A binder for this site on the calcium-binding protein SPEC 2D, from Strongylocentrotus purpuratus, faced a problem of mixed chemistry. Nonpolar side chains from several helices and loops lay among acidic and basic ones, and covering such a surface means displacing water without leaving buried charges unpaired.

Target sequence: MAANLLFSEDQIKEYKTKFDAFDRNNDGNFPTMFLGNAMKSVGHVLTAAELENSRRVRKGTTTFPQFLAMILDKKCRKVFKAMDKDDKDKLLSADEVRQAMLSFDRQITEDKIKEMIEKADFPNDGKCSLEEFVKMVMNFC

Starting minibinder, 66 residues: SWSSIAIAAIAAIERLPREDAEELSREARERAGRADDDRERYYYYLLEVYLVYKLDRLEEEERRRS

All structures and binding outcomes described here were computed, not measured. Each trial made one change to the template, meaning the best design up to that point. The first template was the starting design, which had no reliably predicted position on the target.

Trial 1 concerned E48D, and predicted binding worsened. The change kept the negative charge at this position in binder helix 3 but shortened the side chain by one carbon. Neither design could be placed with confidence, so no contacts explained the loss.

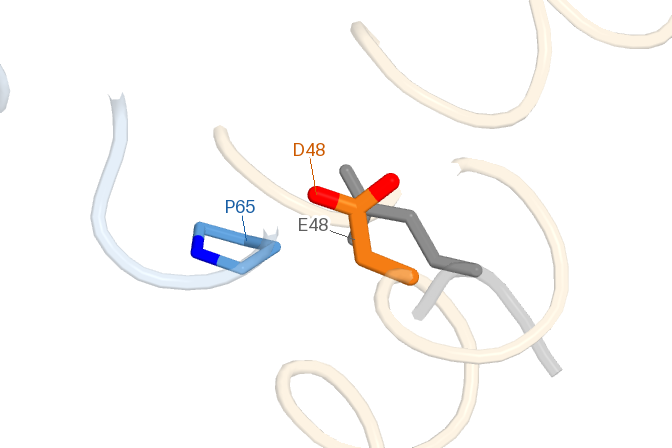
E48D near target P65, with the old side chain in gray, the new one in orange and the target in blue. In every panel, a dashed line is a polar contact in that particular model; the description keeps to bonds found in a majority of the models.

With V52N in trial 2, the modelled complex seemed more loosely bound. A polar amide replaced a small nonpolar side chain on helix 3. The binder's placement remained uncertain, leaving the cause open.

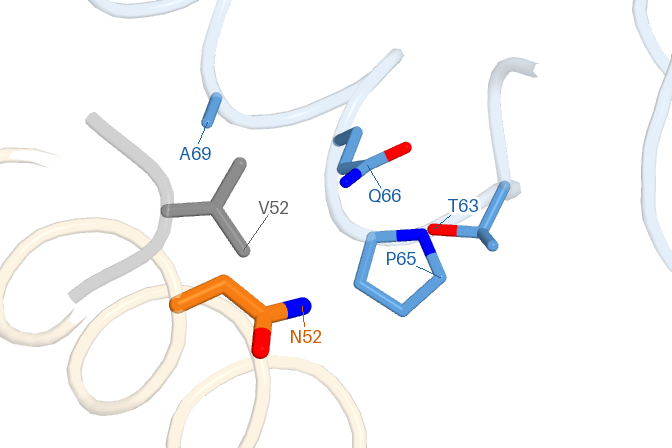
V52N with target T63, P65, Q66 and A69.

Y53W, in trial 3, was a large gain for predicted binding. The binder now had a well-defined position, with its new tryptophan on helix 3 lying against target L72, D73, L130, E131 and V134 and hydrogen-bonding to D73. The indole probably suited this spot because it offers both a broad face for nonpolar neighbours and an NH donor. The Y53W design became the template.

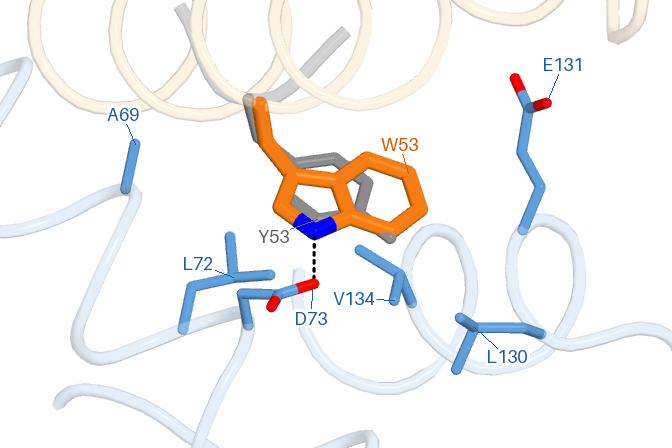
Y53W among target L72, D73, L130, E131 and V134.

Trial 4 examined V49K, and computed binding worsened sharply. The binder's valine, a helical turn from W53, had rested on target P65, L68 and A69, whereas the lysine variant could not be placed reliably. A long, charged side chain was presumably hard to accommodate on that nonpolar patch.

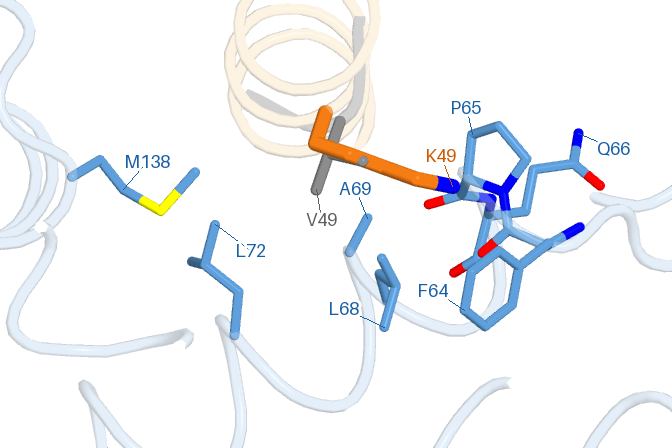
V49K laid onto the earlier design's pose, with target P65, L68 and A69.

With A12R in trial 5, the predicted complex seemed about as tightly bound as before. This helix 1 position kept its backbone hydrogen bond to target K135, and the arginine also reached target C141. Elsewhere, binder Y42 lost contact with target I12, perhaps offsetting that addition. The template kept alanine.

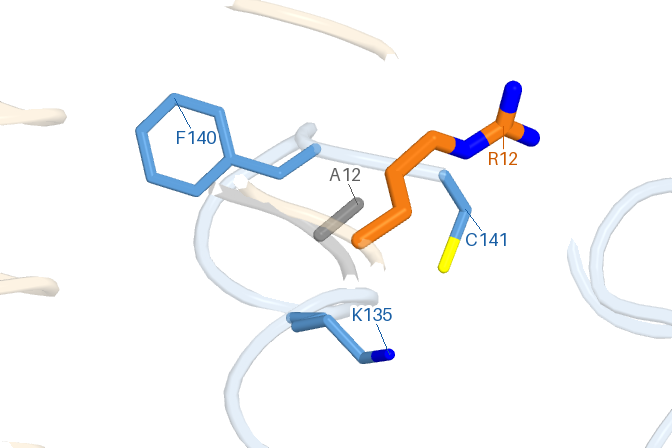
A12R beside target K135, F140 and C141.

R57I, in trial 6, was essentially a non-event for predicted binding. The arginine on helix 3 had sat near target R77, another positive charge, while isoleucine only grazed target D73 and R77. Binder E14 also ceased to lie near target E131. Easing these like-charge pairings apparently bought little, and the change was not kept.

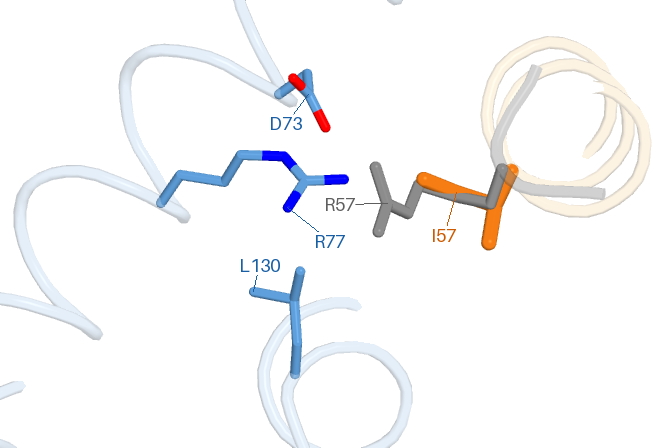
R57I with target D73, R77 and L130.

Trial 7 turned to V49F, and modelled binding fell steeply. Where valine had fitted against target P65, L68 and A69, phenylalanine left the binder without a dependable placement. Since phenylalanine is nonpolar too, its bulky, rigid ring was the likely difficulty.

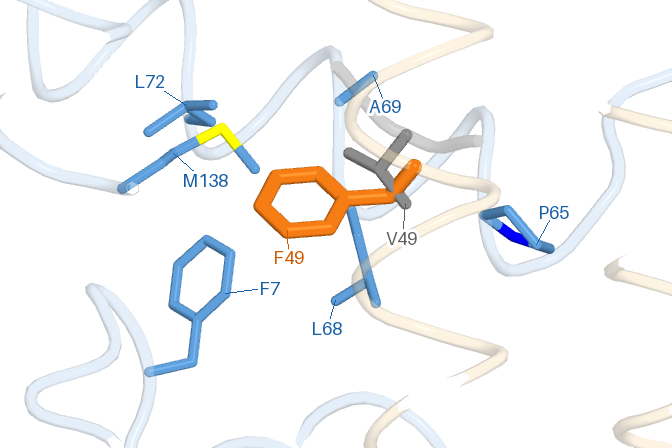
V49F with target F7, P65, L68, A69, L72 and M138.

With V49A in trial 8, the computed complex seemed much more tightly bound. Alanine met the same target residues as valine, P65, L68 and A69, and new contacts appeared along helix 3: binder R39 with target A2, binder Y45 with target K16, and binder L46 with target F140. Removing valine's branches may have let the whole helix settle more snugly. The template now carried V49A/Y53W.

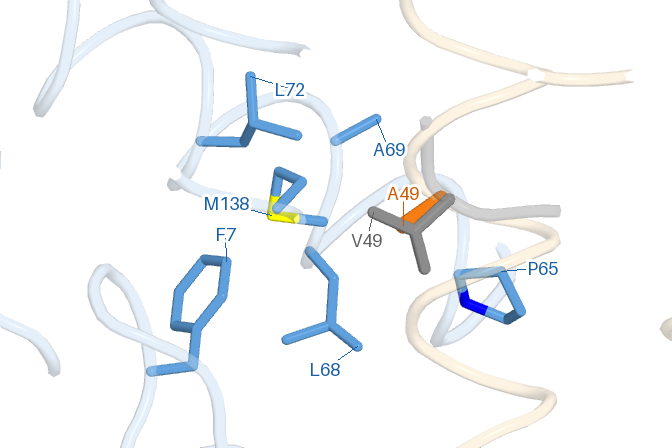
V49A facing target P65, L68 and A69.

D56F, in trial 9, was a large loss for predicted binding. The aspartate on helix 3 had formed a salt bridge with target R58, and with phenylalanine the binder's position became uncertain. The ring could not replace that charge pairing and may also have been too bulky.

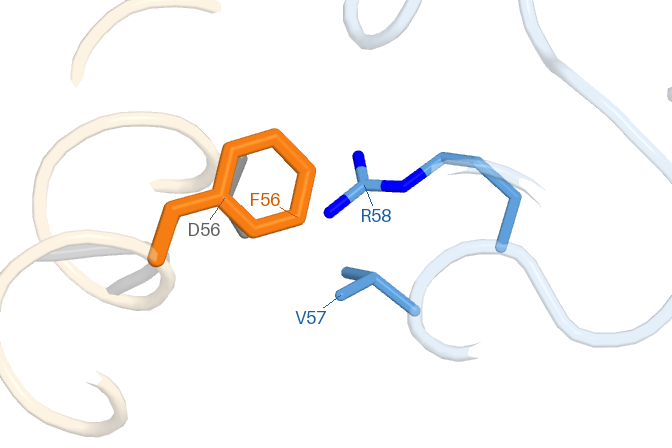
D56F laid onto the earlier design's pose, beside target V57 and R58.

Trial 10 concerned Y50Q, and predicted binding worsened greatly. The tyrosine on helix 3 had covered target V134, K135, M138 and F140, but glutamine made only a hydrogen bond to the M138 backbone. The binder shifted, bringing its E14 against target K135 and its W53 against K135 and M138, while its R39, Y43 and L46 left target A2, F140 and M138, respectively. A polar link seemed a poor substitute for broad aromatic packing.

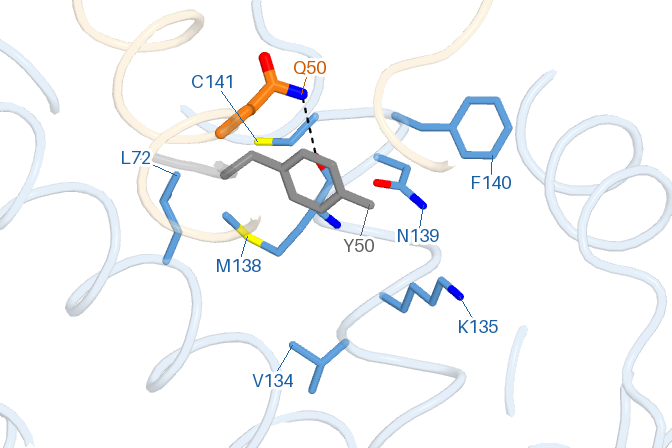
Y50Q among target V134, K135, M138 and F140.

With D56Q in trial 11, the modelled complex seemed less tightly bound. Glutamine gave up the salt bridge to target R58 and merely brushed target N53. Binder R57 also lost the salt bridge it made to target D73 in this template, and binder E61 came near the like-charged target E131. Together with D56F, this suggested that the negative charge at binder position 56 mattered.

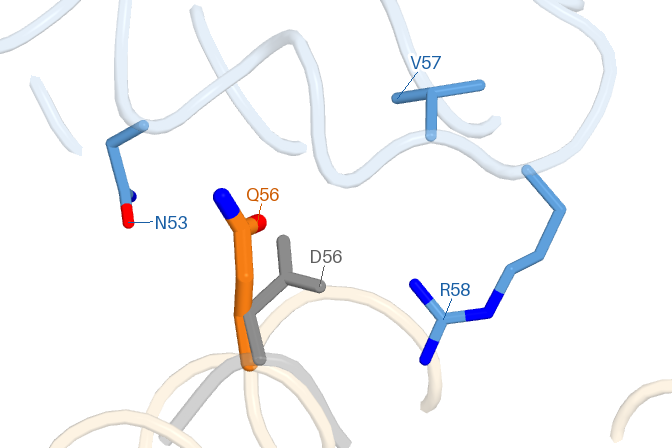
D56Q with target N53, V57 and R58.

Y43M, in trial 12, was a loss for computed binding. The tyrosine on helix 3 had leaned on target F140, whereas methionine found no lasting partner. Binder A49 and Y50 also lost contact with target P65 and F140, respectively, and binder E61 approached target E131. The aromatic pairing may have steadied the packing around it.

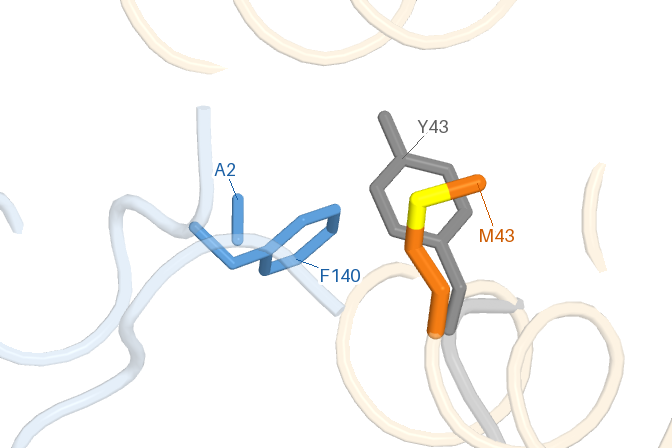
Y43M near target A2 and F140.

Trial 13 examined Y43I, and predicted binding worsened. Isoleucine touched target A2 in place of F140, and binder L47 came away from F140 as well. Both replacements tried here were nonpolar, so the shape or reach of tyrosine probably counted for more than hydrophobicity alone.

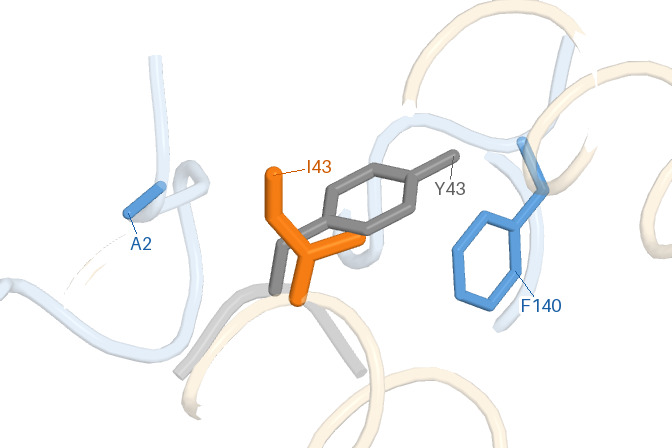
Y43I near target A2 and F140.

With A12D in trial 14, the computed complex seemed roughly as tightly bound as the template. Alanine had only skimmed target K135, and aspartate held no consistent contact. Binder I10 gained packing against target F140, and binder E14 gained both packing and a salt bridge with K135. Against that, binder R39, Y45 and Y50 lost target A2, K16 and K135, respectively. These shifts may have cancelled, and the template stayed as it was.

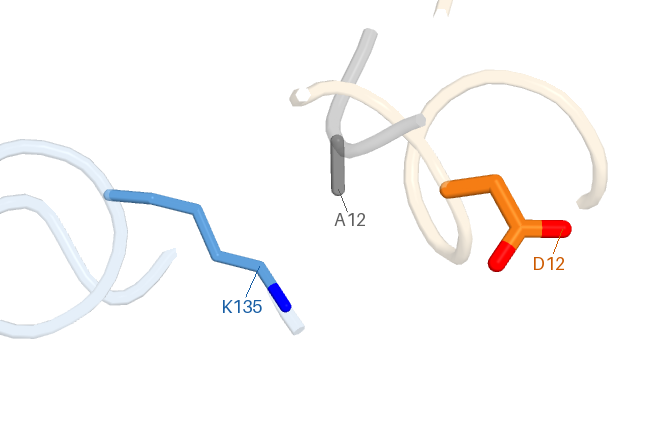
A12D beside target K135.

A49M, in trial 15, was a loss for modelled binding. Methionine kept alanine's contacts with target L68 and A69, left P65, and extended to target F7, L72 and M138. Binder R63 gained a hydrogen bond to target N53, but binder R39, Y43 and L46 parted from target A2, F140 and F7, respectively. The longer side chain seemed to win its own contacts at the expense of the rest of the helix.

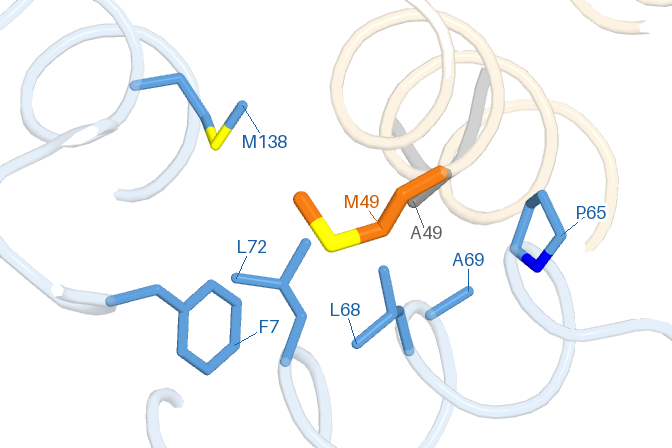
A49M among target F7, P65, L68, A69, L72 and M138.

Trial 16 returned to A12R, now on the V49A/Y53W template, and predicted binding held about level. Where alanine had hardly reached target K135, arginine lay against it and hydrogen-bonded to the backbones of target K135 and M138. Binder Y43 gained target M1, while binder R39 lost target A2. The new hydrogen bonds may have done little more than replace bonds to water, and the change was not carried forward.

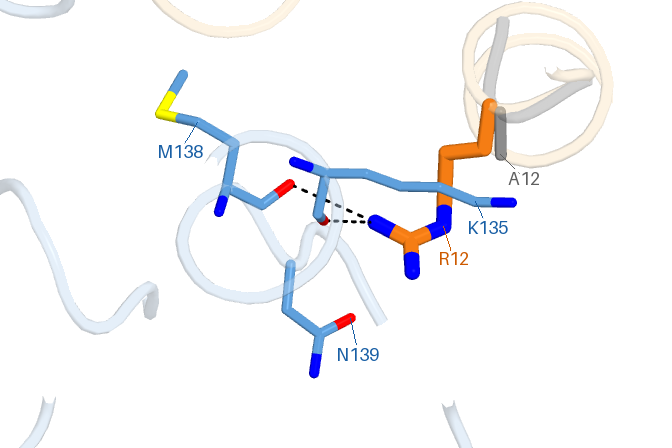
A12R with target K135, M138 and N139.

With E14K in trial 17, the predicted complex seemed far more loosely bound. The glutamate, in a binder loop, had lain near the like-charged target E132, yet lysine found no stable partner. Binder R39 lost target A2, and binder Y43 and L47 both lost target F140. Local charges did not explain the result, which may have reflected those losses along helix 3.

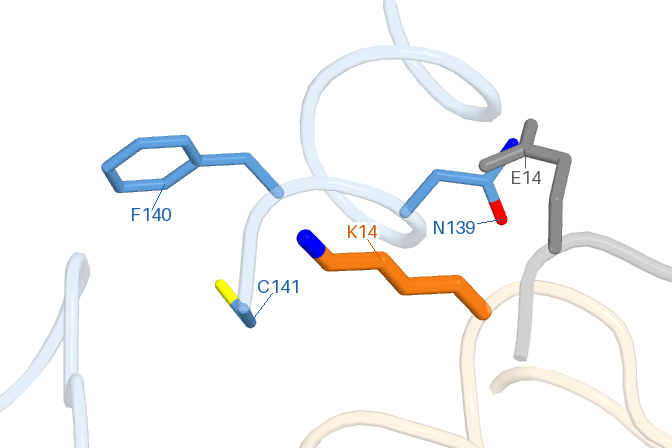
E14K with the old binder laid onto the new pose, showing target N139, F140 and C141.

The best design overall was V49A/Y53W, which had a confidently modelled interface and was predicted to bind far better than the start.

Final sequence: SWSSIAIAAIAAIERLPREDAEELSREARERAGRADDDRERYYYYLLEAYLVWKLDRLEEEERRRS

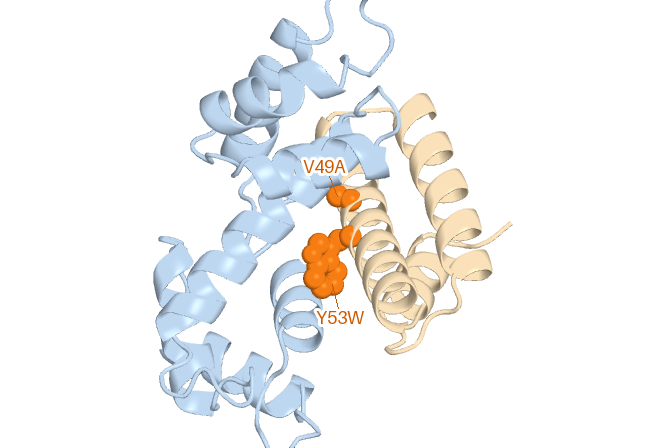
The whole final complex, with the target in pale blue, the binder in pale orange and the side chains changed by V49A/Y53W as orange spheres.

The predictions favored an interface carried by binder helix 3, with large aromatic side chains around one very small one. They preferred tryptophan at binder position 53, spanning target L72, L130 and V134 and hydrogen-bonding to D73, and alanine at binder position 49, against target P65, L68 and A69. They also favored keeping binder Y50 over target V134, M138 and F140, binder Y43 against F140, and the acidic binder D56 opposite target R58. Binder Y42, Y45, L46 and L47 added packing but were never varied, while E48 and V52 did better than their replacements before the binder had a defined position.

The changes to avoid, by these predictions, were anything larger than alanine at binder position 49, removal of the rings at 43 and 50, loss of the negative charge at 56, and lysine at 14. The substitutions tried at binder positions 12 and 57 made little difference. Extra contacts from a single side chain appeared to matter less than a close fit along the whole helix.